Interviewer: The target is a CheY-like chemotaxis protein from Hyphomicrobiales: MTKDPRQRLKDRRILVIEDEYFLADDLKRVLSSEGAHVIGPTGDRAEAIKLIDRDGFEIAVIDINLHDELAYPLADELERKGIPFVFATGYSRDVIPDRFARVLRWEKPYELRGIVDGLVGLCERSMRGVRRPIAE

The starting nanobody, numbered sequentially along its chain, is: EVQLQESGGGLVQAGGSLRLSCAASGRTSGIYAMGWFRQAPGKEREFVAEIIRRTGTTYYADSVKGRFTISRDNAKNTVYLQMNSLKPEDTAVYYCAAVRASDLDKHYWGQGTQVTVSS

The two are predicted to dock like this:
């Protein structure tokens, strides 16, 4: 990869679905500082659905706390379209439906750097390192 | 769950061509990427080619670049591997693989199809 180490997400288009204004703004600032093009942020379900339908991004961050259960239909749509996603959540794994049990997640409170590092890892994933990606 | 079925393997002389197919069934809408691996006798399974389902972006192992082409037909949930200028060292069982968007670390595998390249 030819990415600048200071811009680890250069030219990555990332959808952020988050309804807490300051967290959404902070995520946008941090991701943009790493070179990403942030779609959204939005906490509105109808706007999120429209953005997902436009399909102009490669990975999404979804806050599960979009009024408890609003995030799961959005995650179902992302999976249906084959778009990778991660959760930001205040909930333990026990409240997340089994169909999403393997989705990476960051529980609040969390550091924005951890989310950025996770997104960088997901953006760099491919089958090319298959022996490495299989959980031993 | 995703099921994968390969076809198109066989015996071919060096310099020849083969086209492999892999049809996906089951929960195919959530597939993020599909690709091909191969395993020669006594060797580890190695990456050959990958195509990202949504974008069509392709990746190849250095040993096959310029000779192999991966392509897709999303309507049929099928990927293809066009293998040209085949060499005896391409002899292997070729496996189709898929990953889902919700779990990029879990690979689904087909049963494999034998490709034999005679000199």
């Amino acid at each position: 990869m030819t990415k600048d180490p200071r811009q680890r997400l250069k030219d990555r288009r990332i959808l952020v679905i988050e309804d807490e204004y300051f967290l959404a703004d902070d995520l946008k600032r941090v991701l943009s500082s790493e070179g990403a093009h942030v779609i959204g942020p939005t906490g509105d379900r109808a706007e999120a659905i429209k953005l997902i339908d436009r399909d102009g991004f490669e990975i999404a961050v979804i806050d599960i706390n979009l009024h408890d259960e609003l995030a799961y239909p959005l995650a179902d749509e992302l999976e249906r379209k084959g778009i990778p996603f991660v959760f930001a959540t205040g909930y333990s794994r026990d409240v997340i439906p089994d169909r999403f049990a393997r989705v990476l997640r960051w529980e609040k409170p969390y550091e924005l750097r951890g989310i950025v590092d996770g997104l960088v890892g997901l953006c760099e994933r491919s089958m090319r390192g298959v022996r490495r990606p299989i959980a031993e | 769950e995703v099921q994968l079925q390969e076809s198109g393997g066989g015996l071919v002389q060096a310099g020849g061509s083969l086209r492999l197919s892999c049809a996906a069934s089951g929960r195919t809408s959530g597939i993020y990427a599909m690709g091909w691996f191969r395993q020669a006798p006594g060797k580890e399974r190695e990456f050959v080619a990958e195509i990202i389902r949504r974008t069509g972006t392709t990746y190849y192992a250095d040993s096959v670049k310029g000779r192999f082409t991966i392509s897709r037909d999303n309507a049929k949930n099928t990927v293809y591997l066009q293998m040209n200028s085949l060499k005896p060292e391409d002899t292997a069982v070729y496996y189709c693989a898929a990953v889902r968007a919700s779990d990029l670390d879990k690979h689904y595998w087909g049963q494999g199809t034998q490709v034999t390249v005679s000199s």

All structures and outcomes here are computed rather than measured, with each effect inferred by comparing predicted interfaces.

The first candidate puts arginine in place of the binder's Gly30 in CDR1 and alanine in place of Val99 in CDR3. What happens?

Designer: Predicted binding is greatly reduced. Gly30 only grazes target Glu79, Arg80 and Gly82, while Val99 rests against target Met127. The candidate has no reliably modelled pose, so the blame cannot be divided. The starting design remains the parent.

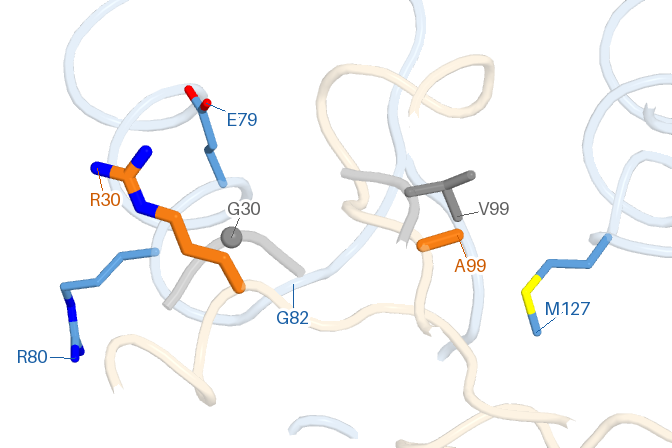
Arginine in place of Gly30 and alanine in place of Val99, with old side chains gray, new ones orange, and target Glu79, Arg80, Gly82 and Met127 blue. In every panel, a dashed line is a polar contact in that particular model; only those that persist from model to model count as bonds in the text.

Interviewer: What about lysine in place of Leu104 in CDR3?

Designer: That is predicted to be damaging, and it is dropped. The leucine lies against target Leu122 and Arg125, whereas the lysine version cannot be placed with confidence. A positive charge probably sits poorly beside a hydrophobic residue and an arginine.

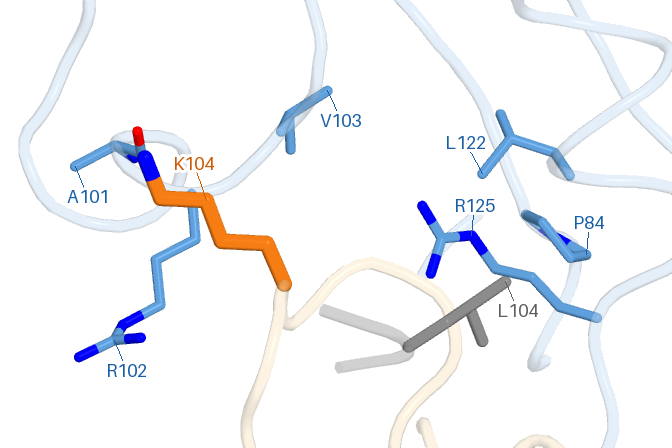
Lysine in place of binder Leu104, overlaid on the parent's pose near target Arg102, Leu122 and Arg125.

Interviewer: And arginine in place of Tyr59 in CDR2, together with isoleucine in place of Ser102 in CDR3?

Designer: The modelled interface improves, making this the new parent. Position 59 shifts from target Arg128 to Ser126. Isoleucine gives up serine's hydrogen bond to target Glu79 but still touches it, and reaches target Phe85 and Phe100, plausible partners for a hydrophobic side chain.

Elsewhere, hydrogen bonds form from binder Glu50 to target Ser126 and from the binder's Tyr60 backbone to target Arg128. Since the mutations arrive together, neither can take sole credit.

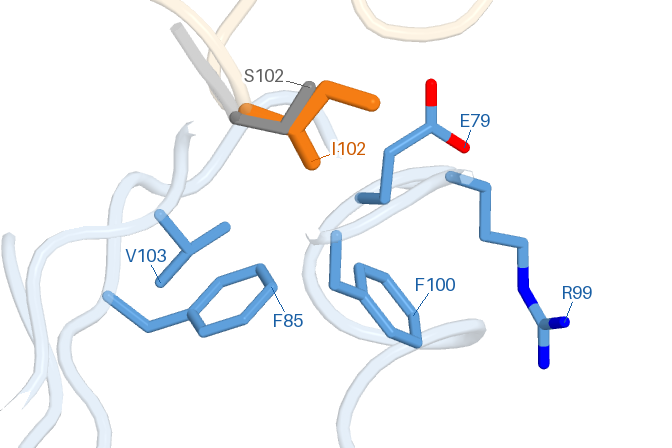
Isoleucine in place of Ser102, with target Glu79, Phe85, Phe100 and Val103.

Interviewer: How does CDR3 take glycine in place of Asp103 plus glutamate in place of Asp105?

Designer: This candidate scores far below the parent. Asp103 forms a salt bridge with target Arg102, and Asp105 with target Arg125, but their replacements hardly reach either. Binder Glu44 also loses its bridge to target Arg131. Glutamate keeps the charge without keeping the pairing, so geometry may matter, although glycine could also loosen the loop. Both aspartates stay.

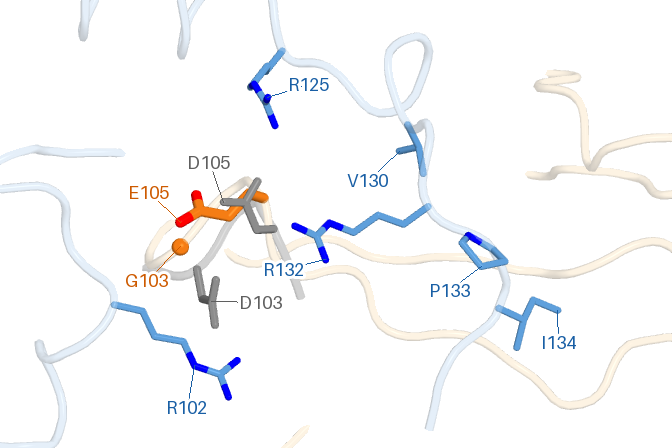
Glycine in place of Asp103 and glutamate in place of Asp105, near target Arg102 and Arg125.

Interviewer: What does aspartate in place of Glu50 in CDR2 do?

Designer: It is predicted to be deleterious, so glutamate stays. Both acids hydrogen-bond to target Ser126 and the Met127 backbone, but the shorter one loses its packing against Ser126. The bond from binder Tyr60 to target Arg128 goes too. Glutamate's extra reach seems to seat this region better.

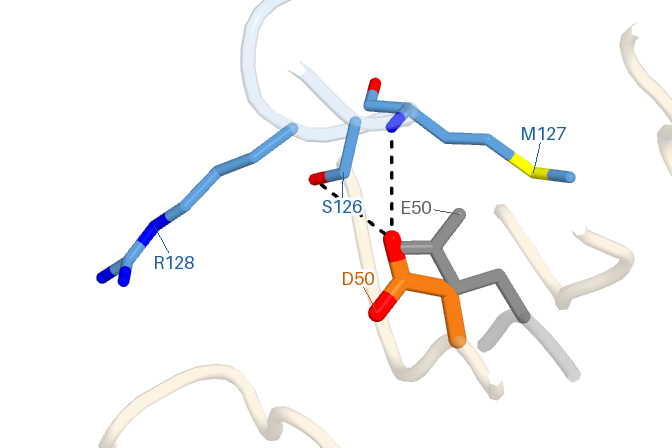
Aspartate in place of Glu50, beside target Ser126, Met127 and Arg128.

Interviewer: And alanine in place of His107 in CDR3?

Designer: Predicted binding is improved, and the mutation joins the parent. Histidine touches target Met127 and Val130, while alanine keeps only Val130. Binder Arg59 gains a hydrogen bond to the target's Arg125 backbone. Removing bulk may let the surrounding surfaces settle together.

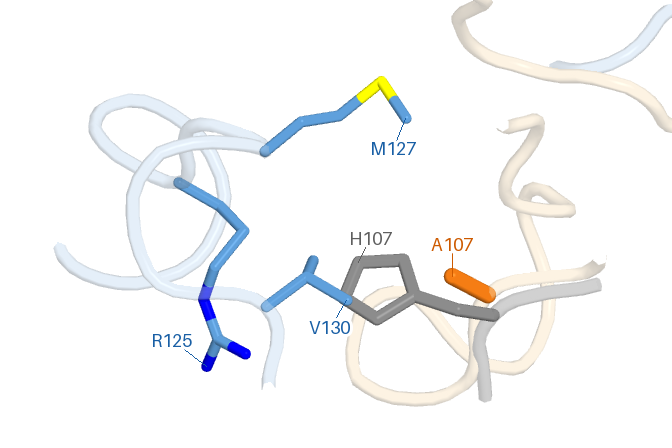
Alanine in place of His107, with target Arg125, Met127 and Val130.

Interviewer: How does leucine in place of Ile31 in CDR1 fare?

Designer: It is predicted to be neutral. Either side chain merely brushes target Gly82, so the difference in branching probably has little to act on. The parent keeps isoleucine.

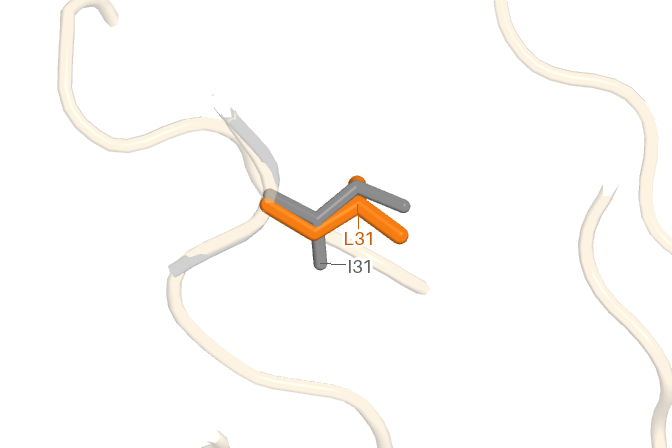
Leucine in place of Ile31, with no target residue close enough to be drawn.

Interviewer: What about lysine in place of Arg59 in CDR2?

Designer: Predicted binding is essentially unchanged, and arginine stays. Lysine loses the bond to the target's Arg125 backbone and only skims Ser126, while a backbone hydrogen bond appears between binder Ser29 and target Gly82. Either that compensates, or arginine's contacts contribute little.

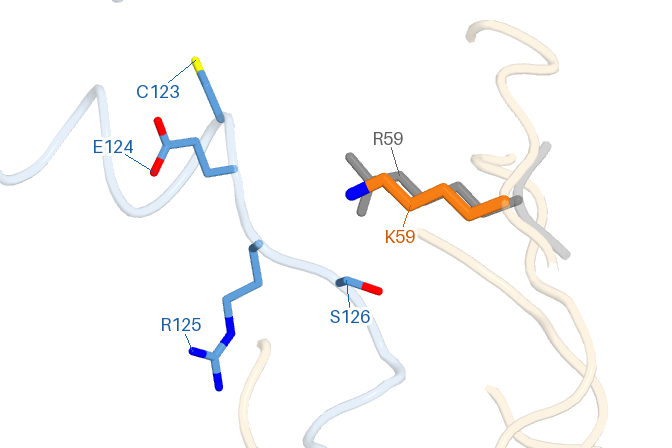
Lysine in place of Arg59, near target Glu124, Arg125 and Ser126.

Interviewer: Suppose CDR3 has histidine in place of Leu104?

Designer: The modelled interface deteriorates. Leucine's packing against target Arg125 gives way to a hydrogen bond with the target's Arg102 backbone and contact with the target's own Leu104. Binder Tyr32 now touches Arg125, but binder Asp105 loses its salt bridge there. That loss may outweigh what the polar ring gains, and leucine is retained.

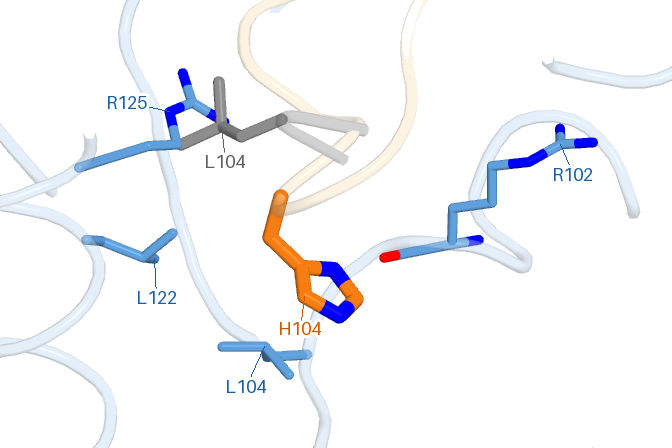
Histidine in place of binder Leu104, with target Arg102, Leu104, Leu122 and Arg125.

Interviewer: And tyrosine in place of Ala101, in the same loop?

Designer: It scores below the parent and is set aside. Alanine nestles against target Gly82, Ile83 and Pro84. Tyrosine keeps Pro84, reaches target Leu122 and hydrogen-bonds to Arg125. Contacts shift elsewhere too: binder Arg100 loses its salt bridge to target Glu79, and binder Phe47 leaves target Met127. The large ring appears to buy new contacts by displacing established ones.

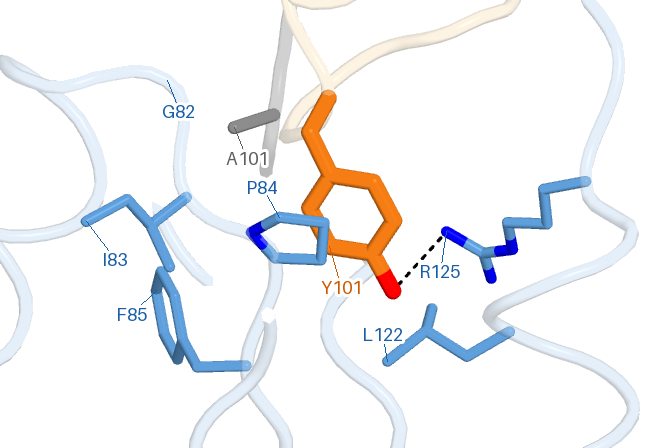
Tyrosine in place of binder Ala101, among target Gly82, Ile83, Pro84, Leu122 and Arg125.

Interviewer: What comes of phenylalanine in place of Ile102 in CDR3?

Designer: Predicted binding is reduced, so isoleucine remains. In this parent it touches target Glu79, Phe85, Phe100 and Val103, and phenylalanine keeps all but Phe100. This largely hydrophobic patch seems to suit a compact branched chain better than a flat ring.

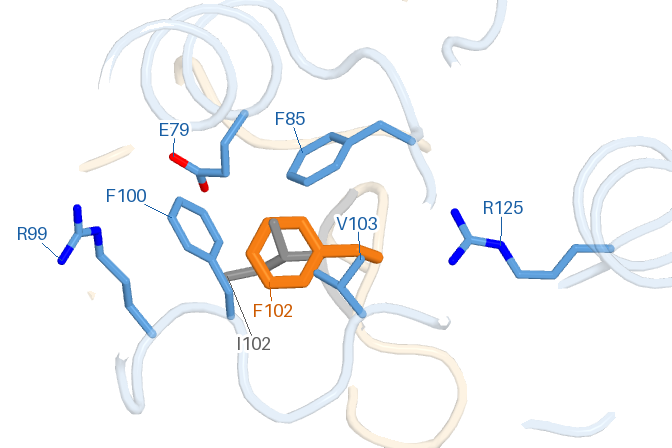
Phenylalanine in place of Ile102, with target Glu79, Phe85, Phe100 and Val103.

Interviewer: How about threonine in place of Val99 in CDR3?

Designer: That is predicted to be advantageous, and it becomes the parent. Threonine resembles valine in shape and likewise rests on target Met127. In the binder's framework, Phe37 gains contact with target Arg132, while Arg45 hydrogen-bonds to Arg132 through its backbone and touches target Pro133. The local contacts do not explain why a hydroxyl helps.

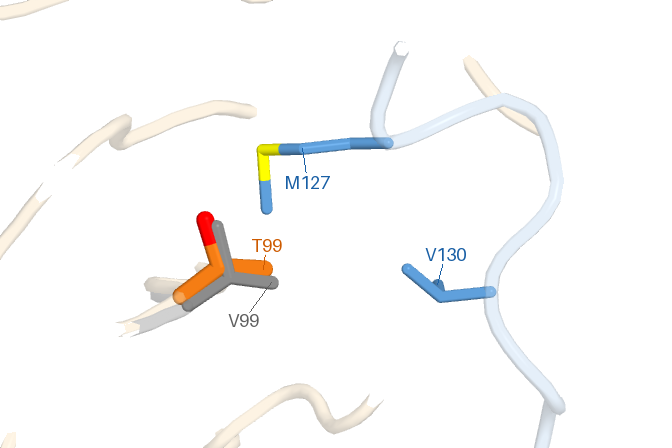
Threonine in place of Val99, beside target Met127 and Val130.

Interviewer: And histidine in place of Ala33 in CDR1?

Designer: It is predicted to be tolerated, with no gain, so alanine stays. Both touch target Met127, and histidine adds a hydrogen bond to the target's Arg125 backbone. Meanwhile, binder Phe37 leaves target Val130 and Arg132, and binder Arg45 loses its bond to Arg132. The changes may be small or may cancel.

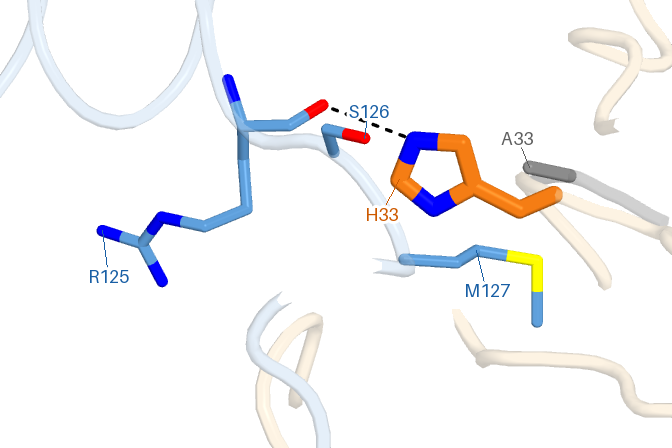
Histidine in place of Ala33, near target Arg125, Ser126 and Met127.

Interviewer: What happens with serine in place of Arg100 in CDR3?

Designer: The modelled interface deteriorates, and arginine is kept. Its salt bridge to target Glu79 disappears, and the short, uncharged serine finds no lasting partner. The same Phe37 and Arg45 contacts vanish as in the previous, tolerated candidate, so the missing bridge is the likelier cause.

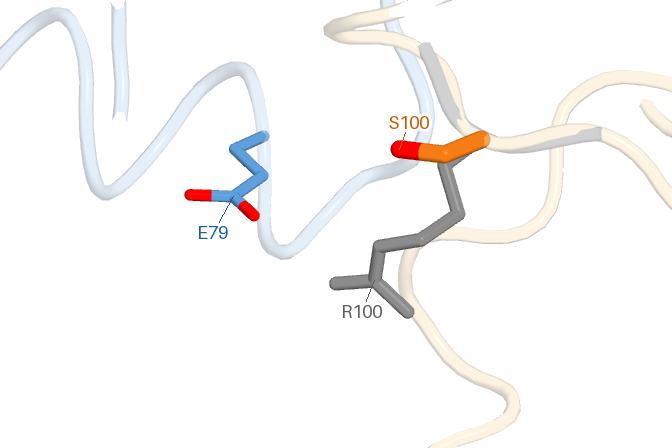
Serine in place of Arg100, with target Glu79.

Interviewer: And serine in place of Lys106 in CDR3?

Designer: It scores about level with the parent and is not carried forward. Lysine has no consistent target contact, whereas serine touches target Ile134, as binder Tyr108 now does. Those Phe37 and Arg45 contacts go again, suggesting they are dispensable or easily replaced.

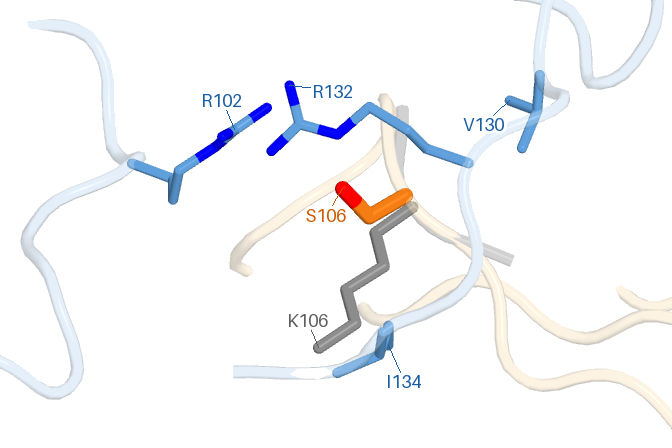
Serine in place of Lys106, with target Arg102, Val130, Arg132 and Ile134.

Interviewer: Which design comes out best overall?

Designer: The one with arginine in place of Tyr59, threonine in place of Val99, isoleucine in place of Ser102 and alanine in place of His107. Its predicted binding is greatly improved over the start, and its interface is modelled with confidence.

Its sequence is: EVQLQESGGGLVQAGGSLRLSCAASGRTSGIYAMGWFRQAPGKEREFVAEIIRRTGTTRYADSVKGRFTISRDNAKNTVYLQMNSLKPEDTAVYYCAATRAIDLDKAYWGQGTQVTVSS

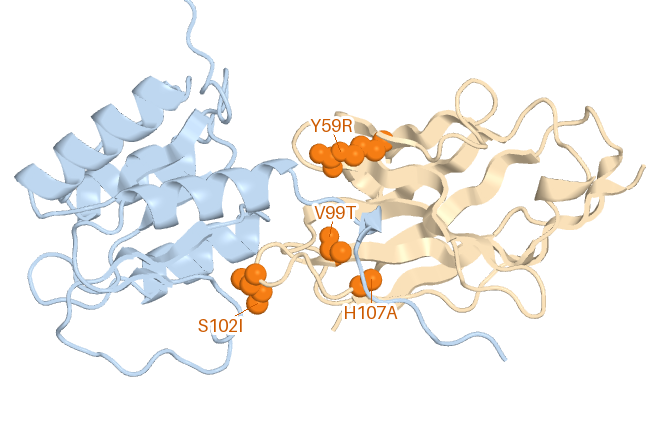
The whole final complex, with the target pale blue, the binder pale orange and side chains that differ from the start as orange spheres.

Interviewer: What does this target want from a binder?

Designer: The predictions favor a CDR3 that combines complementary charges with well-sized hydrophobic side chains. Binder Arg100 pairs with target Glu79, while Asp103 and Asp105, changed only together, pair with target Arg102 and Arg125. A small Ala101 fits against target Gly82 to Pro84, a branched Ile102 meets target Phe85 and Phe100, and a nonpolar Leu104 lies along target Leu122 and Arg125.

Around target Met127, they favor a full-length glutamate at binder position 50, threonine at 99 and a small alanine nearby at 107, with framework Phe37 and Phe47 supplying aromatic contacts. Binder positions 31, 33 and 106 tolerate the alternatives tried, and 59 accepts arginine or lysine.

They argue against large rings at binder positions 101 and 102, lysine or histidine at 104, shortening Glu50, disturbing the CDR3 salt bridges, and combining arginine at 30 with alanine at 99. Added contacts alone are a poor guide, because a mutation can gain locally while giving up more elsewhere in the modelled interface.